A nanobody against a Thermomonospora Lrp/AsnC regulator

The surface covered by this nanobody consists of a helix, a neighbouring strand and nearby loops on an Lrp/AsnC family leucine-responsive transcriptional regulator from Thermomonospora. It mixes nonpolar side chains with several arginines.

The target sequence is: MRAQIAVVDPAAAGRPLTMIVTVEIDRRGPQDPAALDRWLAAEPAVQQAWQVAGDADYTLVATARDAAGYRAFLRRLVAENPAVVRCRSGMVLETVKRGLAVPVEDD

The starting nanobody, of 119 residues, is: QVKLQESGGGLVQPGGSLRLSCASSVPNFELLNMGWYRQAPGKQRELVAGITINGTPYYADSVKGRFTISRDDAKNTVFLQMNSLTTEDTAVYYCNALKLEGFDVYIYWGQGTQVTVSS

The two are predicted to dock like this:
């Protein structure tokens, strides 16, 4: 077991905007690749972050109070992480399922 | 299309100085993160310096103390002052801009300017 956490509705916590973010980086630059990982892990707006295979390098789940707050997050991301060369955002319109549970038994 | 135009490259002796300029035709220049990258023959393009909309500079370790990035928002221009140049600084230098449009971030590149340091 990695952690015990409370699952909180982001809207009830004052952060009703959820964004699915894809991030592309320049892997050939001089920047430490682990610097972005550490930044993402420490950033409160980032709820979840993964390095992924495919057209993007990272996928994030970010929360914000509103559009202005999300844009401020994007500005910090690119200002503090020079390796980032593109971000694309998908606004969550409806939450169909949200959780961290994984099946532990074969049914 | 966004256009970034570099200038100020050239031939210089070791120990010398050059000042690169990059003029942007992108509206709202004060809202762009600007940067300089370089690419030497047979090498990958690498970050040299960047400057945020707040004026906060970043530098590659190899140039700290020798290079200074600055911006003039009234002239839509970013500068790279390069001092104490060595042959290892020989490269094509590219200006870039990161633009936030809506909820997306895009990068734009200039065509580059050659800097050659040789005796």

Numbering is sequential along each chain and follows no antibody scheme. In the starting design, most contacts come from the binder's third complementarity-determining region (CDR3), which lies against the target's helix around Arg71 and its strand around Cys87, while CDR2 and the framework supply the rest. All structures and outcomes described here are computed from predicted interfaces, and none is measured. Each variant is made from, and compared with, the running best, which at first is the starting design.

The first variant carries L98R, at a CDR3 leucine that rests against the target's Val85. Assuming the binder acquires this edit, the complex is predicted to be less stable. The variant cannot be placed reliably on the target, so its contacts are unknown, but a long, charged arginine is probably a poor partner for a nonpolar valine.

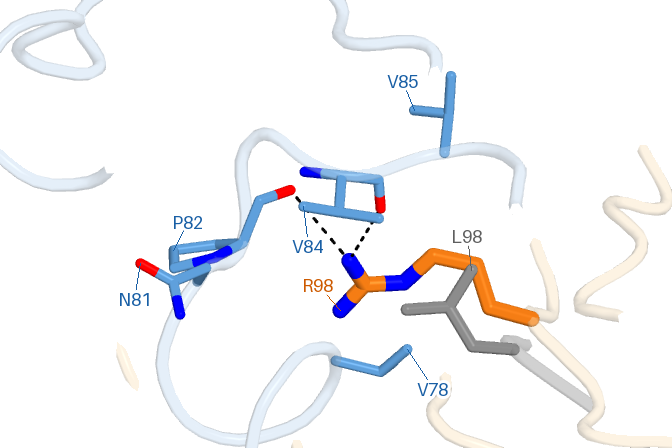
L98R is shown with the old side chain in gray, the new one in orange and the target's residues, including Val78, Val84 and Val85, in blue. The close-ups each come from a single predicted structure, whose polar contacts are dashed; the discussion ignores those that don't recur across predictions.

N33W+L100Y alters CDR1 Asn33, which grazes the target's Val78 and Ala79, and CDR3 Leu100, which lies against Arg71, Leu74 and Arg75 of the same helix. This variant's predicted engagement with the target fades. No dependable pose emerges. Either aromatic ring might crowd the helix, and their effects cannot be separated.

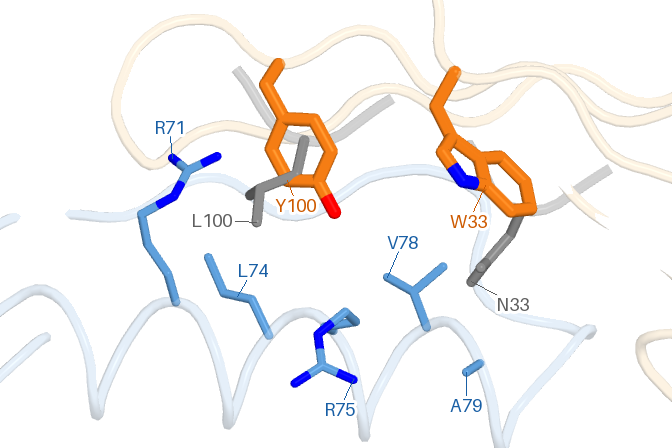
N33W+L100Y is shown with target residues Arg71, Leu74, Arg75, Val78 and Ala79.

N33Y+F103V changes the same asparagine along with CDR3 Phe103, whose ring sits among the target's Met19, Ala67, Tyr70, Arg71 and Met91 and whose backbone hydrogen-bonds to Ser89. With these edits, the modelled hold on the target loosens greatly. The binder's placement is uncertain. Valine is probably too small to fill this largely nonpolar pocket, although the new tyrosine may share the blame.

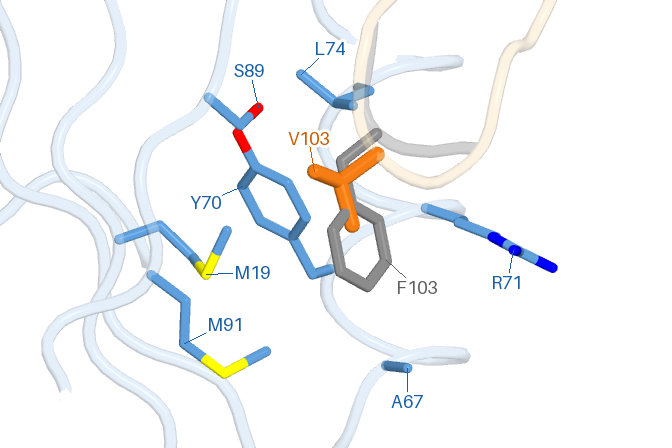
F103V is shown among target residues including Met19, Ala67, Tyr70, Arg71 and Met91.

Next to be evaluated is N33V+Y58F, which pairs another replacement of the lightly engaged Asn33 with one at CDR2 Tyr58, a residue with no steady target contact in the starting design. The result is predicted to be a looser binder than the running best. Each edit removes a polar group, but without a trustworthy pose the loss cannot be traced to either from this variant alone.

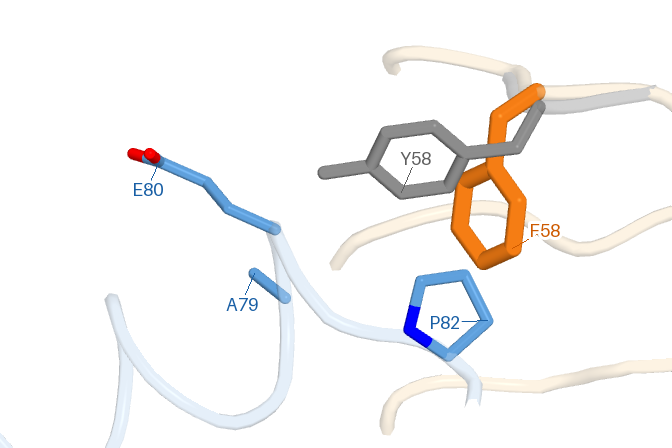
Y58F is shown near the target's Ala79, Glu80 and Pro82, with the variant laid onto the earlier design's pose.

I107E replaces a CDR3 isoleucine that touches the target's Val85. Introducing it raises predicted affinity by a large margin, and the variant becomes the running best. Glu107 still touches Val85, while elsewhere the binder's Leu32 gains contact with the target's Val78 and its Thr52 loses contact with Ala79. A negative charge may suit this arginine-rich surface, or the binder may settle a little differently. No salt bridge appears, however, and the contacts do not explain the size of the gain.

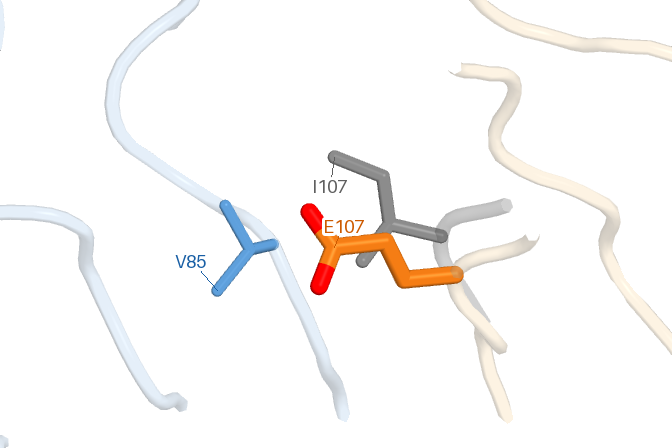
I107E is shown beside the target's Val85.

With I107E carried forward, Y58F+Y106N changes two binder tyrosines: Tyr58, which now leans on the target's Pro82, and CDR3 Tyr106, which lies against its Arg88. Once the binder acquires both edits, the complex is predicted to be more stable, and this variant becomes the running best. Phe58 keeps the proline contact, whereas Asn106 has no steady partner on the target. A ring without a hydroxyl appears sufficient against the nonpolar proline, and the contact at position 106 seems dispensable, but neither edit can be credited alone.

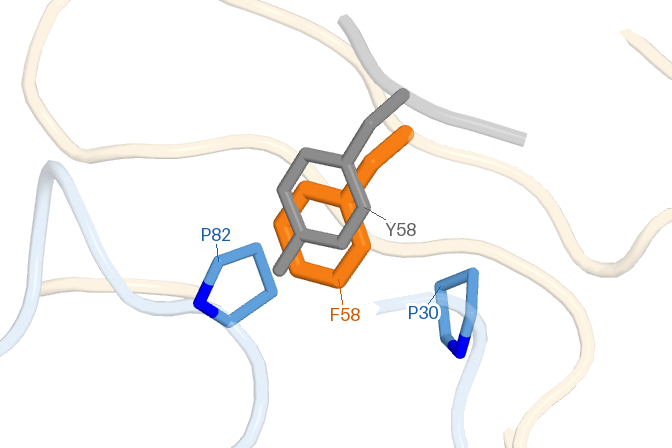
Y58F is shown with the target's Pro30 and Pro82.

On the design now bearing Y58F+Y106N+I107E, F58L+F103E replaces both the ring against the target's Pro82 and the ring in the pocket lined by its Met19, Tyr70 and Met91. Predicted engagement fades sharply. The modelling settles on no reliable arrangement. Burying a carboxylate among nonpolar side chains is a likely cost, to which the leucine may add.

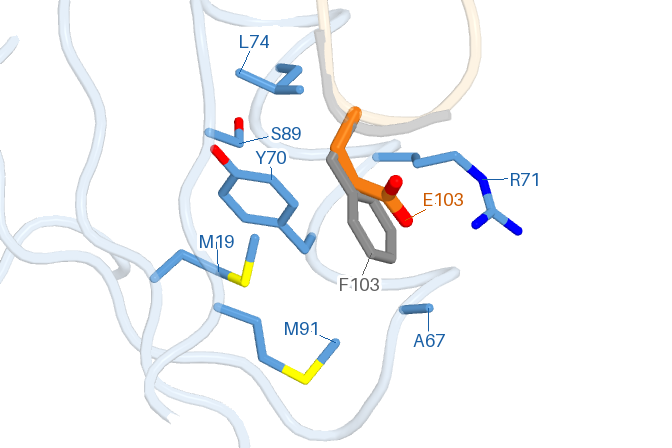
F103E is shown with target residues including Met19, Tyr70, Leu74 and Met91.

T52W+F103I alters the same pocket phenylalanine together with CDR2 Thr52, which in the running best again touches the target's Ala79. With this pair, the computed hold on the target loosens greatly. The new contacts are unresolved. Isoleucine is nonpolar but lacks the reach and flat face of a ring, and tryptophan may be too bulky beside the helix, so either could be responsible.

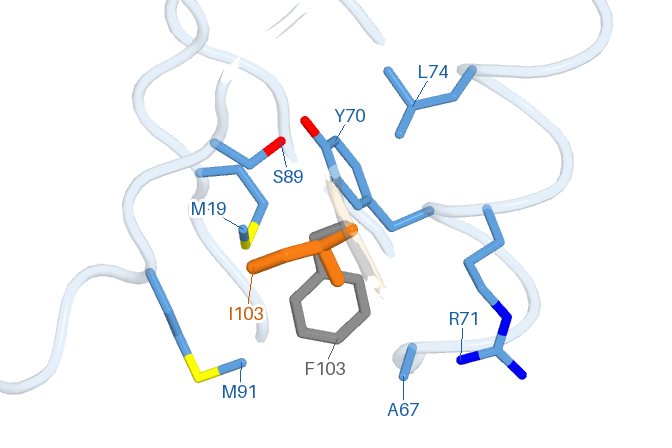
F103I is shown with target residues including Met19, Ala67, Tyr70 and Met91.

F103E is then evaluated alone, isolating the residue that fills the pocket. The resulting binder is predicted to be far looser than the running best. Glu103 keeps the backbone hydrogen bond to the target's Ser89, but of the pocket wall it touches only Tyr70. Hydrogen bonds from the binder's Gly102 backbone to the target's Arg71, and from framework Gln44 to the target's Arg28, also disappear. The ring therefore seems both to fill the pocket and to steady the binder's wider placement, and a nearby arginine is not enough to make a negative charge welcome here.

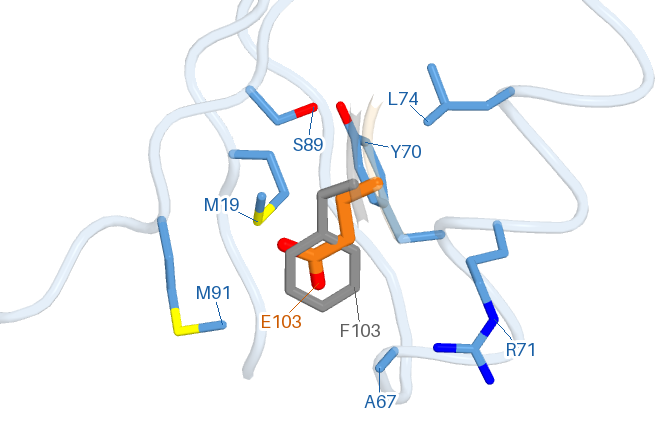
The single edit F103E is shown with target residues including Tyr70, Arg71, Ser89 and Met91.

D104L replaces the next CDR3 residue, an aspartate that lies against the target's Arg88 and hydrogen-bonds to the backbone of Ser89. Introducing it lowers predicted affinity steeply. Leu104 still touches Arg88, but the hydrogen bond is gone. Since leucine has a similar branched shape, the likely cause is the missing carboxylate, which can accept a bond from the strand and complement the arginine's charge.

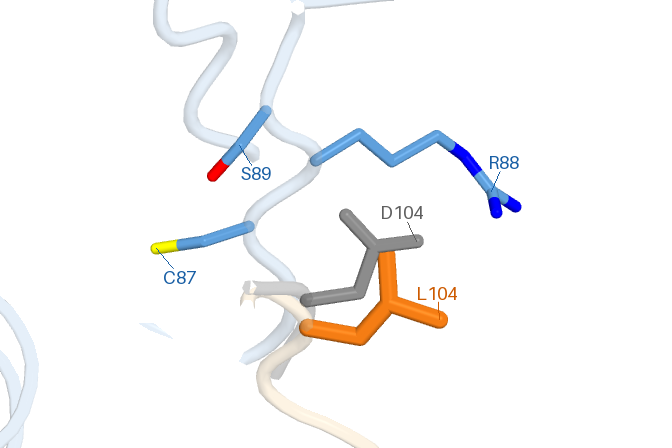
D104L is shown beside the target's Cys87, Arg88 and Ser89.

N54G removes a CDR2 side chain that only brushes the target's Ala79. Assuming the binder acquires it, the complex is expected to be about as stable as before, and the edit is not carried forward. Gly54 makes no lasting contact with the target, which suggests that the asparagine contributes little at this edge of the interface.

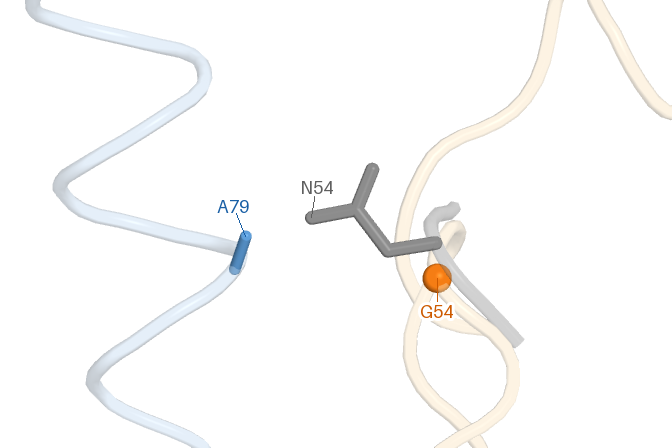
N54G is shown near the target's Ala79.

L32D+N33D changes adjacent CDR1 residues that both touch the target's Val78 in the running best, where Asn33 also hydrogen-bonds to that valine's backbone. The variant's modelled engagement falls a long way. Asp32 trades its valine contact for a salt bridge with the target's Arg75, Asp33 stays against Val78 without the hydrogen bond, and the binder's Val105 gains a backbone hydrogen bond to the target's Arg88. The new polar contacts apparently cannot repay the lost ones and the cost of drawing charges out of water, though each edit's share is unknown.

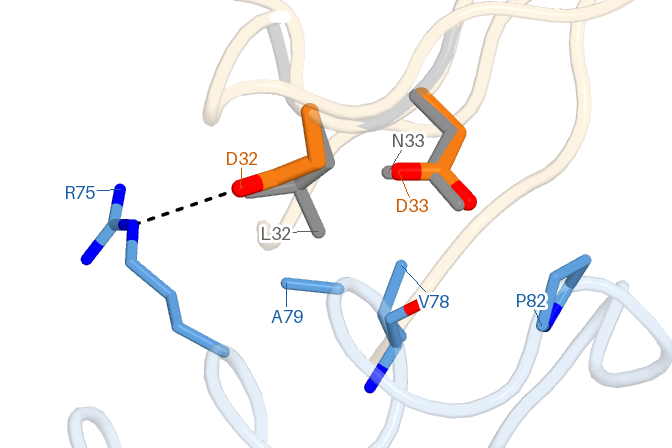
L32D+N33D is shown with the target's Arg75, Val78, Ala79 and Pro82.

N33V alone replaces the asparagine bonded to the backbone of the target's Val78. With this edit, the predicted hold loosens severely. No credible pose is found. Valine is close to asparagine in size but its side chain cannot donate a hydrogen bond, so the amide probably matters. This reading also fits aspartate, which lacks a donor, and tryptophan and tyrosine, whose donors sit on much larger side chains.

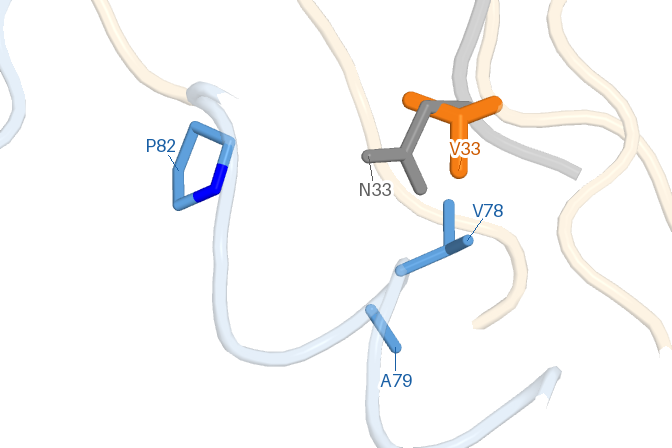
N33V is shown near the target's Val78, Ala79 and Pro82, with the variant laid onto the earlier design's pose.

In N28L+N33V, the same edit is evaluated alongside one at CDR1 Asn28, which makes no consistent contact with the target. The result is computed to bind far more loosely than the running best. Its position on the target is again undetermined. N33V is enough to account for a large loss, so little can be inferred about Leu28 except that it offers no rescue.

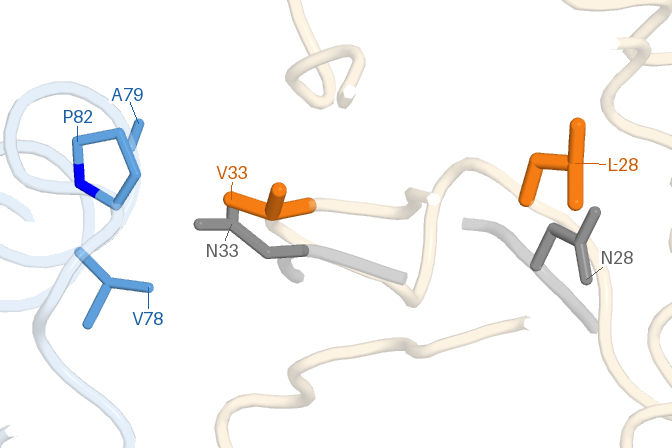
N28L+N33V is shown with the target's Val78, Ala79 and Pro82.

L100E+D104I changes the CDR3 leucine against the target's Arg71, Leu74 and Arg75, and the aspartate that meets its Arg88 and Ser89. Introducing the pair greatly lowers predicted affinity. There is no firm pose to inspect, but isoleucine, like leucine, cannot make the side-chain hydrogen bond of Asp104. Glutamate may also be a poor match for Leu74 and the nonpolar stems of the arginines, although that effect is not isolated.

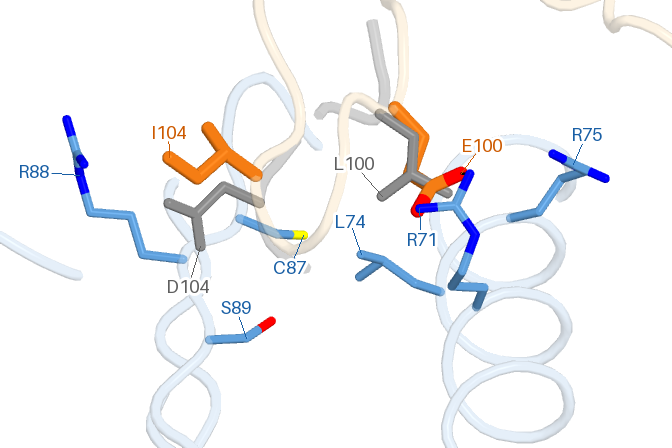
L100E+D104I is shown with target residues including Arg71, Leu74, Arg75, Arg88 and Ser89.

V105F enlarges a CDR3 valine that nestles against the target's Val78 and Cys87 and pairs with Cys87 through a hydrogen bond between backbones. If the binder acquires this edit, the complex is predicted to be far less stable. Phe105 keeps all these contacts and adds a backbone hydrogen bond to the target's Arg88, so the contacts do not explain the loss. The ring may strain a space suited to valine, whose branched shape also favors strand geometry.

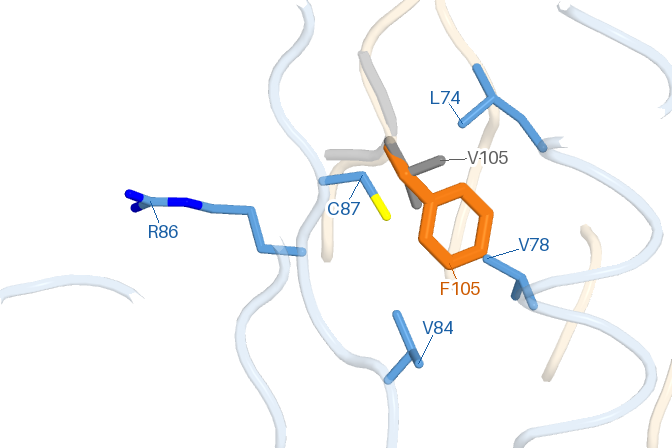
V105F is shown with target residues including Leu74, Val78 and Cys87.

L32M exchanges the CDR1 leucine on the target's Val78 for another nonpolar residue. This variant's predicted engagement fades sharply. Met32 finds no steady contact, and the bond from the binder's Gln44 to the target's Arg28 is lost. As the aspartate at this position also gives up Val78, leucine's compact, branched shape may be what maintains that contact.

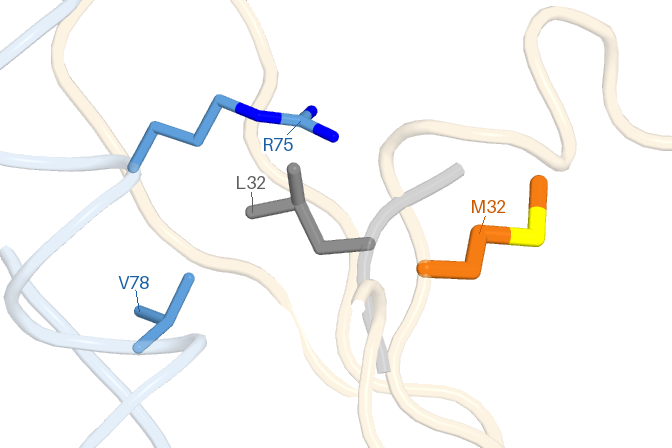
L32M is shown beside the target's Arg75 and Val78.

V105W puts tryptophan in place of the valine lying against the target's Val78 and Cys87. With it, the modelled hold loosens greatly. Trp105 retains the old contacts, reaches the target's Leu74, Arg75 and Arg86, hydrogen-bonds to the backbone of Leu74 and bonds through its own backbone to Arg88. As with phenylalanine, added contacts accompany a poorer prediction, plausibly because accommodating a large ring distorts the fit between helix and strand.

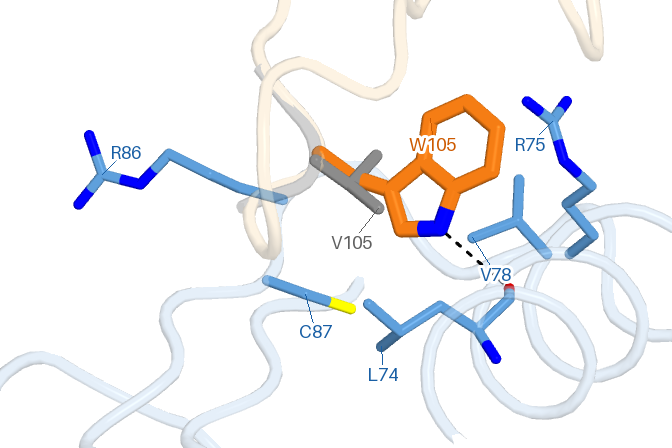
V105W is shown with the target's Leu74, Arg75, Val78, Arg86 and Cys87.

F103P is evaluated at the binder residue whose ring fills the target's pocket and whose backbone bonds to Ser89. The variant is predicted to be a far looser binder than the running best. Its contacts cannot be assigned with confidence. Proline removes the aromatic ring, as every other replacement here does, and its constrained backbone, which lacks an amide hydrogen, may further disturb the loop.

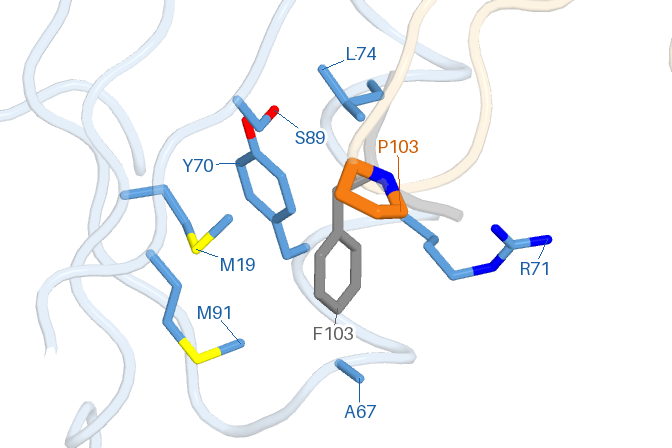
F103P is shown with target residues including Met19, Tyr70, Ser89 and Met91, with the variant laid onto the earlier design's pose.

The best design overall is Y58F+Y106N+I107E. Its interface is modelled with confidence, and it is predicted to bind far better than the starting nanobody.

Its sequence is: QVKLQESGGGLVQPGGSLRLSCASSVPNFELLNMGWYRQAPGKQRELVAGITINGTPFYADSVKGRFTISRDDAKNTVFLQMNSLTTEDTAVYYCNALKLEGFDVNEYWGQGTQVTVSS

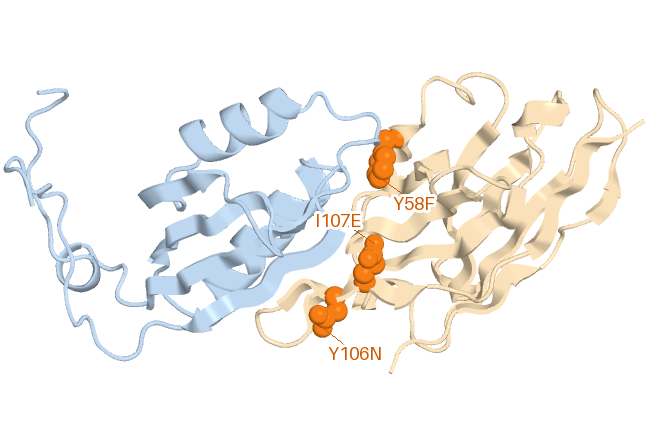
The whole final complex is shown with the target in pale blue, the binder in pale orange and the side chains changed by Y58F+Y106N+I107E as orange spheres.

Against this target, the predictions favor a binder whose CDR3 carries the interface. It should offer phenylalanine at 103 for the pocket around the target's Met19, Tyr70 and Met91, aspartate at 104 to bond to the backbone of Ser89, and a small, branched valine at 105 where the loop pairs with Cys87. Leucines at binder positions 98 and 100 suit the target's Val85 and helix respectively, although the evidence for 100 comes only from paired edits. In CDR1, leucine at 32 and the asparagine amide at 33 are favored against the target's Val78.

The room for change lies around this core. Glutamate at binder position 107 gives the one isolated gain, phenylalanine at 58 and asparagine at 106 are favored as a pair, and position 54 tolerates losing its side chain. The predictions disfavor charged or non-aromatic replacements at 103, arginine at 98, large rings at 105, and edits that remove the side-chain hydrogen bonds to the target's backbone at 33 and 104. They favor side chains of the fitting size and chemistry over those that merely add contacts.